# Fitting a helical minibinder to Vibrio cholerae oligoribonuclease

This site on oligoribonuclease from Vibrio cholerae serotype O1 poses a mixed chemical problem. A binder must cover a tryptophan flanked by acidic side chains, complement a separate cluster of carboxylates, and satisfy the polar backbone of a loop. Covering nonpolar surface is generally favorable, but taking water from a charged group is costly unless a partner replaces it.

Target sequence: MSFSDQNLIWIDLEMTGLDPEMHKIIEMATIVTDSELNILAEGPVIAIHQPESELAKMDEWCTTTHTASGLVARVRQSQVSEEEAIDQTLAFLKQWVPEGKSPICGNSIGQDRRFLYKHMPRLEAYFHYRYIDVSTIKELTRRWQPEVLKEFSKTGSHLALDDIRESIAELQFYRKAVFKI

Starting binder, 71 residues: QLTAEERQAASAAMFRATFARMRQRILERHASGGEDALDDEEFEAALRELDRKRRQYADQYYDKRGFRPDQ

Here is the predicted structure of the unmutated complex.
């Protein structure tokens, strides 16, 4: 279980909204797996400080959900800037995966990448330009083998690492049930 | 302790109530006639944008939580 250019970086972001031009990243978490989807290491979970003026841009749904989860409180209390969050995350990733080798991995991960491109270009550049988007496999499975989706369920935790663990578990499920390997 | 079904129902109710309130505020701005009132074109654009947001949030919720709060 070691450093490898075949290892995969899984990332999850929480944001103040849906538009990278208007909204900011407020939480970031990463997990590294090997190419067989075994978890090798869990990275830091980072609440990123944002001023009240940025938090005020959240719509009612974001405000309600991020307040209920405790994320708003953690963001207000955090002393971690965007640049420090990048540095901490890269320090973790460099122990496991060379720069430029891993695709970005997760569910609907293109949305996360748009935010990274706008707000965290140093971190965005650490990934290969390709994606492993588990939601792509979900969309194909729904169309081609819909019965398979009935066999998979998620626990519904609101913890960032749990969300990433569930994305990995979802792909592991498709590997067995759809790819059959 | 709430069951998984009770948690899902509560989340779905919160989702629906939240988007209903957001929609109601758009309706009120259109009807108001004041300085910040929406004209017909702005009103229809606001409703389309709200629906687009609702669908995207519902999809993200489904990806993370395994059920759709808008159904």
């Amino acid at each position: 279980m070691s450093f490898s250019d075949q290892n995969l970086i899984w990332i999850d972001l929480e944001m103040t909204g849906l538009d990278p031009e208007m909204h900011k990243i407020i939480e970031m978490a990463t997990i590294v797996t090997d190419s067989e989807l075994n978890i090798l290491a869990e990275g830091p979970v980072i609440a990123i400080h944002q001023p009240e003026s940025e938090l005020a841009k959240m719509d009612e749904w974001c405000t309600t959900t991020h307040t209920a989860s405790g994320l708003v409180a953690r963001v207000r209390q955090s002393q971690v800037s965007e640049e420090e969050a990048i540095d901490q995350t890269l320090a973790f990733l460099k122990q496991w995966v060379p720069e430029g080798k891993s695709p970005i991995c997760g569910n609907s991960i293109g949305q996360d990448r748009r935010f990274l491109y706008k707000h965290m270009p140093r971190l965005e550049a650490y990934f290969h330009y390709r994606y492993i988007d588990v939601s792509t496999i979900k969309e194909l499975t729904r169309r081609w083998q819909p019965e398979v989706l009935k066999e998979f369920s998620k626990t519904g935790s609101h913890l960032a690492l749990d969300d990433i663990r569930e994305s990995i578990a979802e792909l592991q499920f498709y590997r067995k049930a759809v790819f059959k390997i | 302790q709430l069951t998984a079904e009770e948690r899902q129902a509560a989340s779905a109710a919160m989702f629906r109530a939240t988007f209903a309130r957001m929609r109601q505020r758009i309706l009120e701005r259109h009807a108001s006639g004041g300085e910040d009132a929406l004209d017909d074109e702005e009103f229809e654009a606001a409703l389309r944008e709200l629906d687009r947001k609702r669908r995207q949030y519902a999809d993200q919720y489904y990806d993370k939580r395994g059920f759709r709060p808008d159904q």

All structures and binding effects here are computed, not measured. Each mutant is built from and compared with the template, the best design so far. Replacements are always in the binder, and target residues are identified as such.

1. A9R, M14A, M22Q and Q56L leave predicted affinity about the same. Ala14 gives up most of methionine's packing against target Trp61 and Thr64, while Gln22 keeps target Glu60 but loses Asp59. A new hydrogen bond from binder Arg7 to the target's Thr155 backbone may compensate. The starting design remains the template.

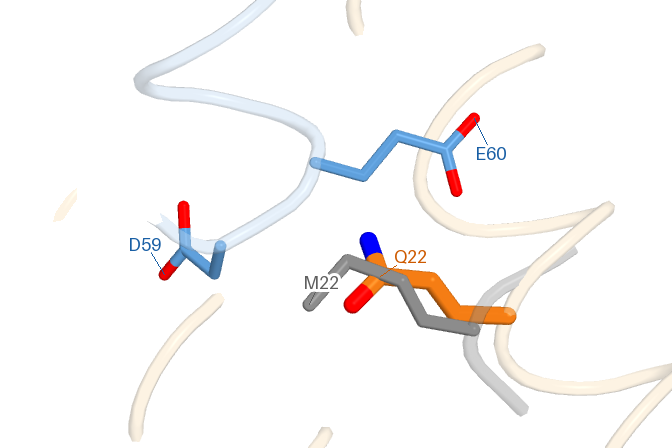
M22Q near target Asp59 and Glu60, with the old side chain gray, the new one orange and target residues blue. Only one of the repeated predictions is pictured each time, with dashes for its possible hydrogen bonds; a bond that most other predictions lack is treated as absent in the text.

2. T18E with K64R makes a far poorer predicted binder. Glu18 hydrogen-bonds to target Thr64 but brings a negative charge close to target Glu60, and binder Arg21 loses its salt bridge there. Repulsion is a plausible cause, although Arg64 also changes partners, trading target Glu14 for Asp163.

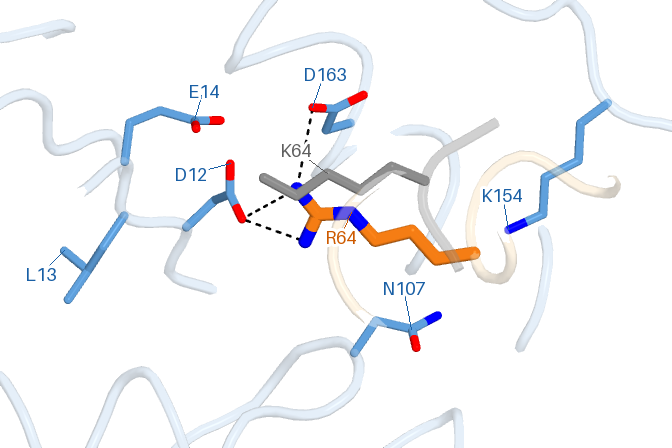
K64R among target Asp12, Glu14, Asn107 and Asp163.

3. With M14Y, R25Y and Y62Q, predicted affinity decreases. Tyr14 preserves the old packing, but Tyr25 cannot reproduce arginine's salt bridge to target Glu60, and Gln62 leaves target Lys138. These losses probably outweigh Tyr14's new hydrogen bond to target Thr64.

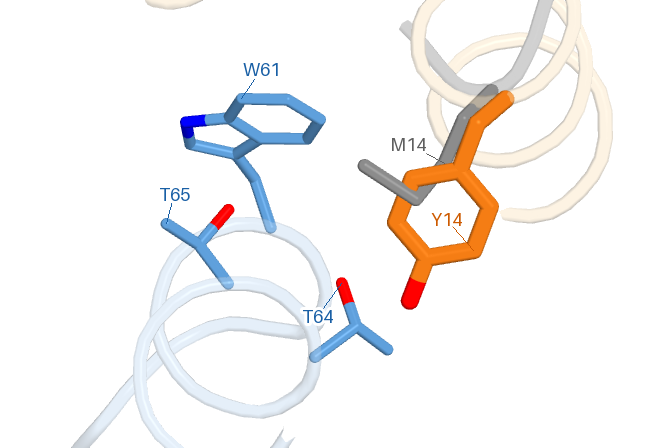
M14Y beside target Trp61, Thr64 and Thr65.

4. R25K, Y57R and R65L decrease predicted affinity sharply. The binder cannot be placed reliably, so its new contacts are unknown. In the template, Tyr57 nestles among target Leu18, Asp59, Trp61 and Cys62, and Arg65 hydrogen-bonds to target His158. Losing that ring or that polar side chain could be responsible.

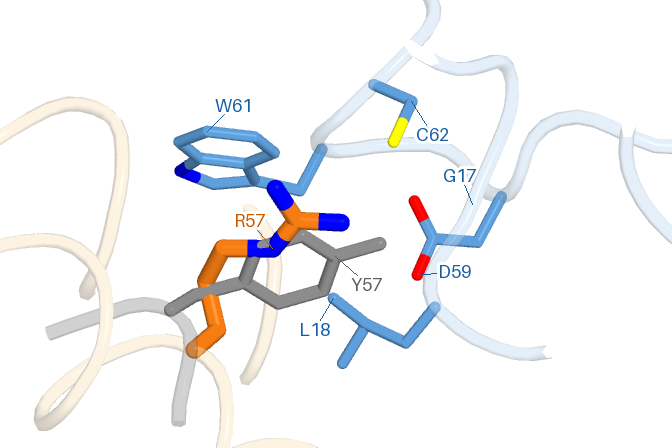
Y57R with target Leu18, Asp59, Trp61 and Cys62.

5. The mutant carrying M14L, F19S and R21K is a poorer predicted binder. Leu14 loses target Trp61, Ser19 hydrogen-bonds to it but offers less nonpolar surface than phenylalanine, and Lys21 drops the salt bridge to target Glu60. The binder shifts position, perhaps because its hold on this patch loosens.

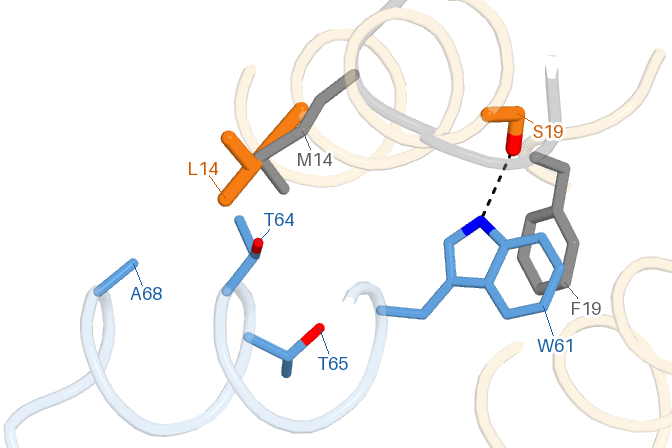
M14L and F19S around target Trp61 and Thr64.

6. F15D, T18V, R21Y and K53F give a much poorer predicted binder. No dependable bound arrangement emerges. The replacements remove a ring that lies against target Trp61 and the positive charges of salt bridges to target Glu60 and Asp59, so several losses may add up.

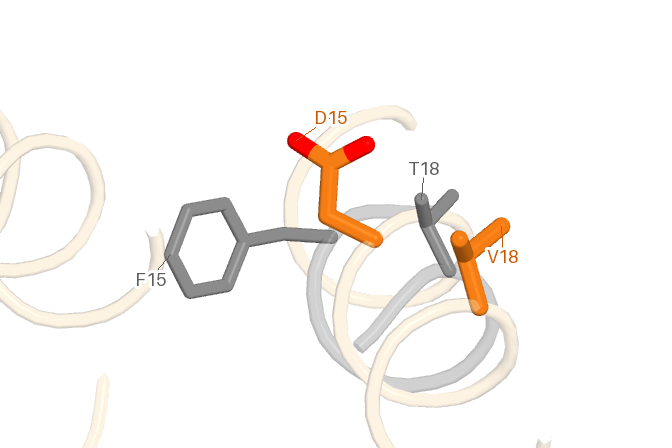
T18V and F15D, with the old binder laid onto the new pose.

7. With Q8H and R65H, predicted affinity increases. Unlike glutamine, His8 hydrogen-bonds to the target's Lys154 backbone. His65 keeps arginine's hydrogen bond to target His158 and adds one to the Ser157 backbone. Histidine can donate or accept hydrogen bonds, which may suit this loop. Both replacements enter the template.

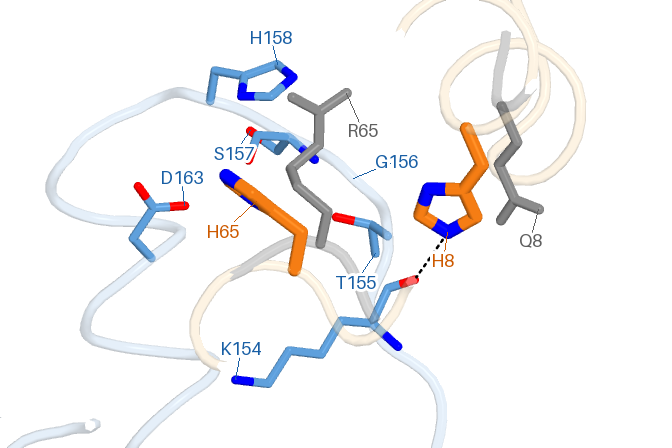
Q8H and R65H along target Lys154 to His158.

8. M14Q and D39S make little difference to predicted affinity. Gln14 keeps target Thr64 but loses Trp61, and binder position 39 has no lasting contact either way. Methionine's contact with the tryptophan therefore seems dispensable. The template stays as it is.

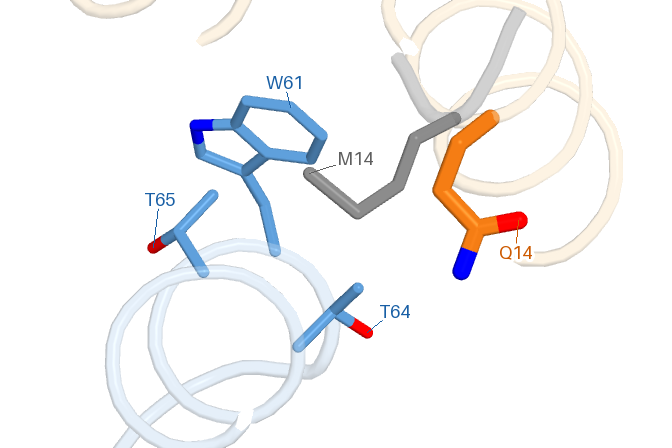
M14Q beside target Trp61, Thr64 and Thr65.

9. R25K with E35P yields a comparable predicted binder and is not adopted. Lys25 preserves the salt bridge to target Glu60, while Pro35 sits in a binder loop without a target partner. This suggests that R25K is not the main problem in mutant 4.

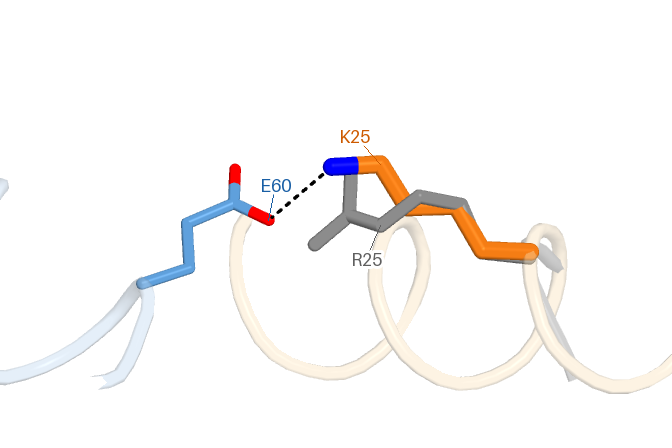
R25K with target Glu60.

10. T18V, Q56I and Q60L increase predicted affinity slightly. Valine swaps threonine's hydroxyl for a methyl group, keeping target Glu60 and Trp61 and adding Thr64. Ile56 lies against target Leu18 as glutamine does, while Leu60 only grazes the target. A closer match of nonpolar surfaces may explain the gain, and all three are carried forward.

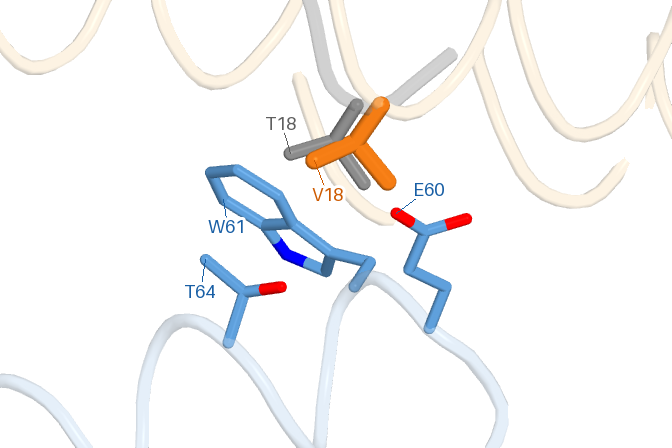
T18V among target Glu60, Trp61 and Thr64.

11. After M14Q and Y62W, predicted affinity holds steady, as does the template. Trp62 retains target Lys138 and extends to Arg142, whereas Gln14 only brushes target Trp61 and Thr64. The effects may cancel, or both may be small.

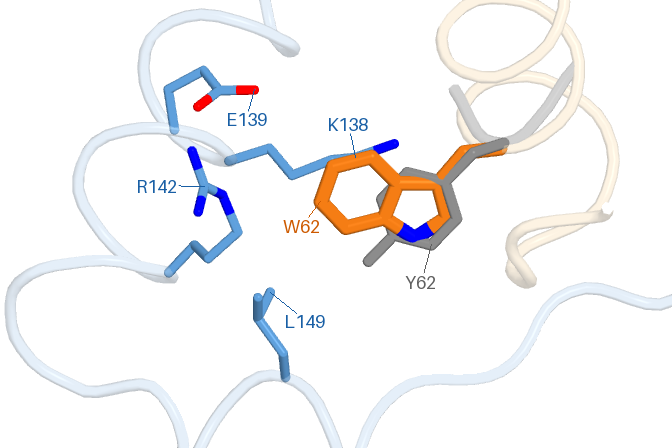
Y62W near target Lys138, Glu139 and Arg142.

12. A4I, M14Q, E28D and E35P produce an equivalent predicted binder, so none is kept. Ile4 loses alanine's contact with target Thr155, and Gln14 again loses target Trp61. Binder positions 28 and 35 remain without partners. An added salt bridge from binder Lys64 to target Asp163 may offset the losses.

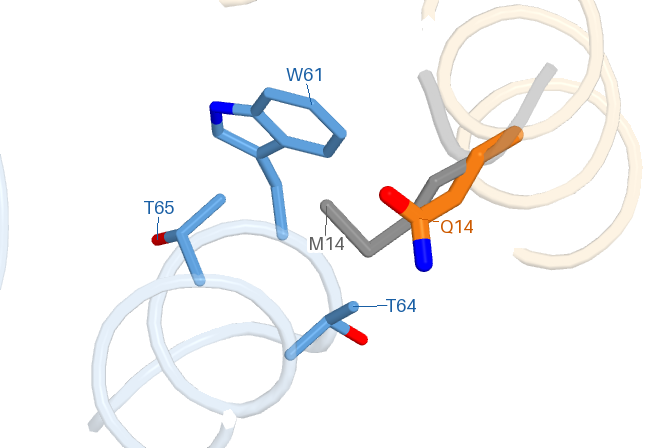
M14Q near target Trp61, Thr64 and Thr65.

13. A4I with D39S leaves predicted affinity essentially unchanged. The contact at binder position 4 moves from target Thr155 to Ser157, and Ser39 has none. The target loop apparently accommodates extra bulk without rewarding it here, and the template stands.

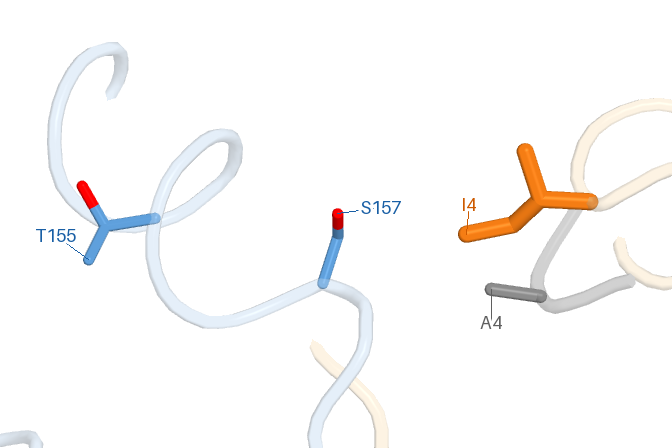
A4I beside target Thr155 and Ser157.

14. H8N, F15M, E41A and H65Y decrease predicted affinity. Asn8 loses histidine's light contact with the target loop, and Tyr65 keeps the bond to the target's Ser157 backbone but loses His158. Met15 still meets target Trp61, and position 41 has no partner. Removing the histidines is a plausible cause, though the lost Phe15 ring may also matter.

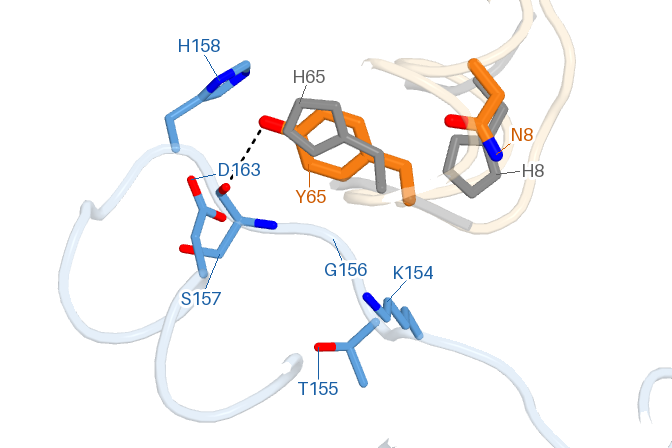
H8N and H65Y along target Lys154 to His158.

15. Combining R7S, Y57W and K64R gives a poorer predicted binder. The short Ser7 loses the hydrogen bond to target Thr155, and binder Lys53 loses its salt bridge to target Asp59. Yet Trp57 gains a hydrogen bond to that aspartate, and Arg64 pairs with target Asp163 as well as Asp12 and Glu14. The contacts do not single out a cause.

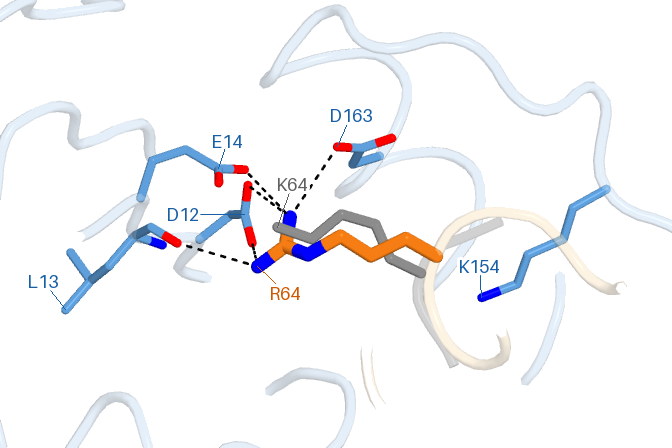
K64R among target Asp12, Glu14 and Asp163.

16. A4I, A9R, R48E and Y61A make a better predicted binder, which becomes the template. Ile4 keeps target Thr155, and positions 9 and 48 have no lasting contacts. Ala61 gives up tyrosine's packing against target His158, while binder Phe67 now reaches target Trp61. Removing the bulky tyrosine may let the binder's tail settle differently, but no mutant tests Y61A alone.

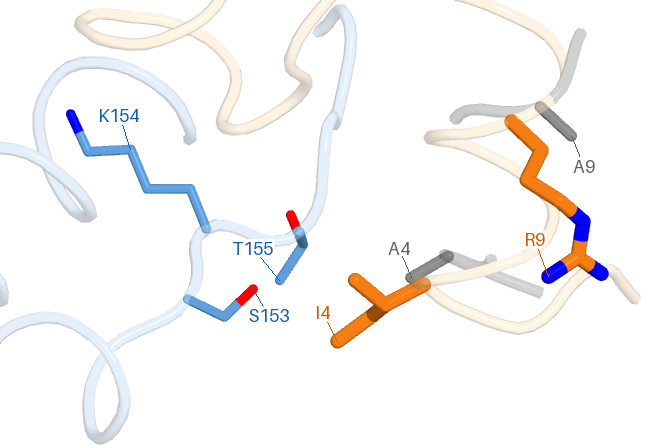
A4I and A9R with target Ser153, Lys154 and Thr155.

17. With L60Y, Y62E and D63E, predicted affinity decreases greatly. The longer Glu63 loses aspartate's hydrogen bond to target Ser108 and salt bridge to Lys138, and approaches the like charge of target Glu139. Glu62 loses tyrosine's packing against target Lys138. Both glutamates pair with target Arg142, and Tyr60 meets target Gln111, apparently without making up the cost.

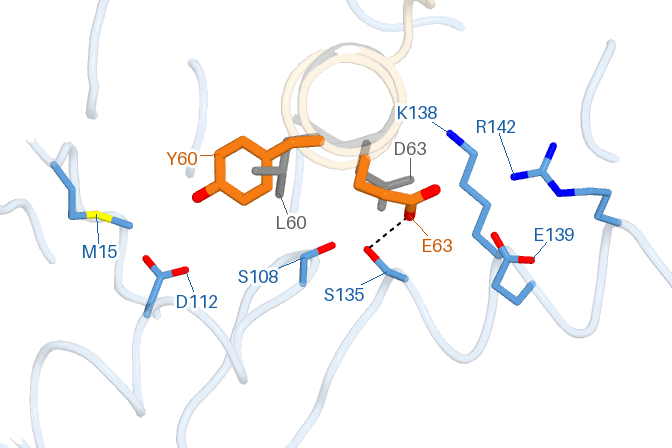
D63E and L60Y near target Ser108, Ser135, Lys138, Glu139 and Arg142.

18. A37Q and Y62W give a similar predicted binder and are not retained. Trp62 lies against target Lys138 much as tyrosine does and adds a backbone hydrogen bond, while loop position 37 has no partner. As in mutant 11, either ring seems acceptable.

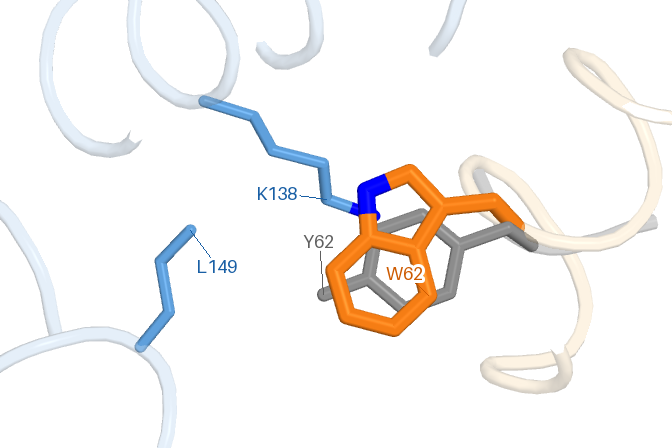
Y62W beside target Lys138 and Leu149.

19. M14V and V18S decrease predicted affinity slightly. Val14 scarcely reaches target Trp61 and Thr64, and Ser18 loses the latter. Shortening both side chains probably leaves this target helix less well covered.

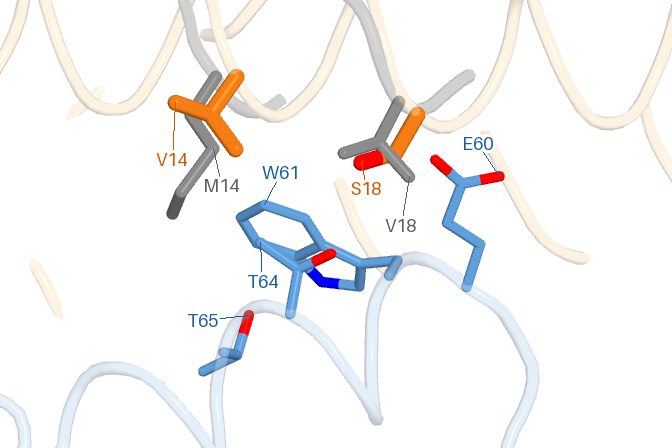
M14V and V18S near target Glu60, Trp61 and Thr64.

The best design is mutant 16, a far better predicted binder than the start, with a confidently modelled interface. It carries A4I, Q8H, A9R, T18V, R48E, Q56I, Q60L, Y61A and R65H.

Final sequence: QLTIEERHRASAAMFRAVFARMRQRILERHASGGEDALDDEEFEAALEELDRKRRIYADLAYDKHGFRPDQ

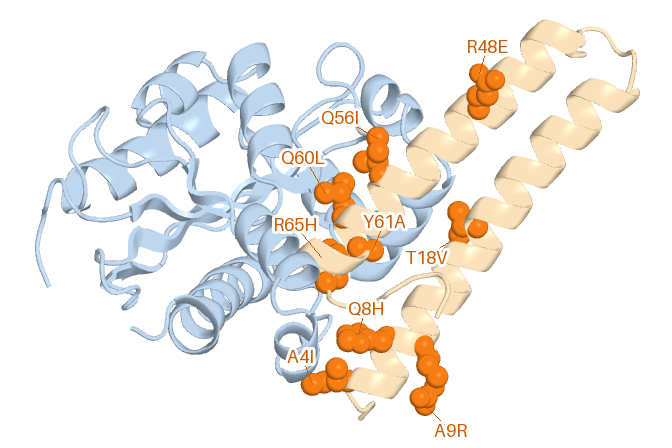
The final complex, with the target pale blue, the binder pale orange and side chains that differ from the start as orange spheres.

The predictions favor a nonpolar cover for target Trp61, supplied by binder Phe15, Val18, Phe19, Tyr57 and Phe67, with Met14 more open to change. Binder Ile56 and Tyr57 also cover target Leu18. Around this patch they favor positive charges: binder Arg21 and Arg25 (or Lys25) for target Glu60, and Lys53 for target Asp59.

In the polar part of the site, they favor an aromatic ring at binder position 62, the short Asp63 among target Ser108, Ser135 and Lys138, and Lys64 at the carboxylates around target Asp12. Binder Arg7, His8 and His65 supply hydrogen bonds to the target loop from Lys154 to Gly156.

The predictions disfavor acidic side chains near target Glu60 or Glu139, loss of the salt bridges flanking the tryptophan, and polar substitutes for the rings at binder positions 15, 19 and 57. Arginine at 64 appears only in poorer predicted binders. Because every mutant combines replacements, these preferences are inferences from groups of changes.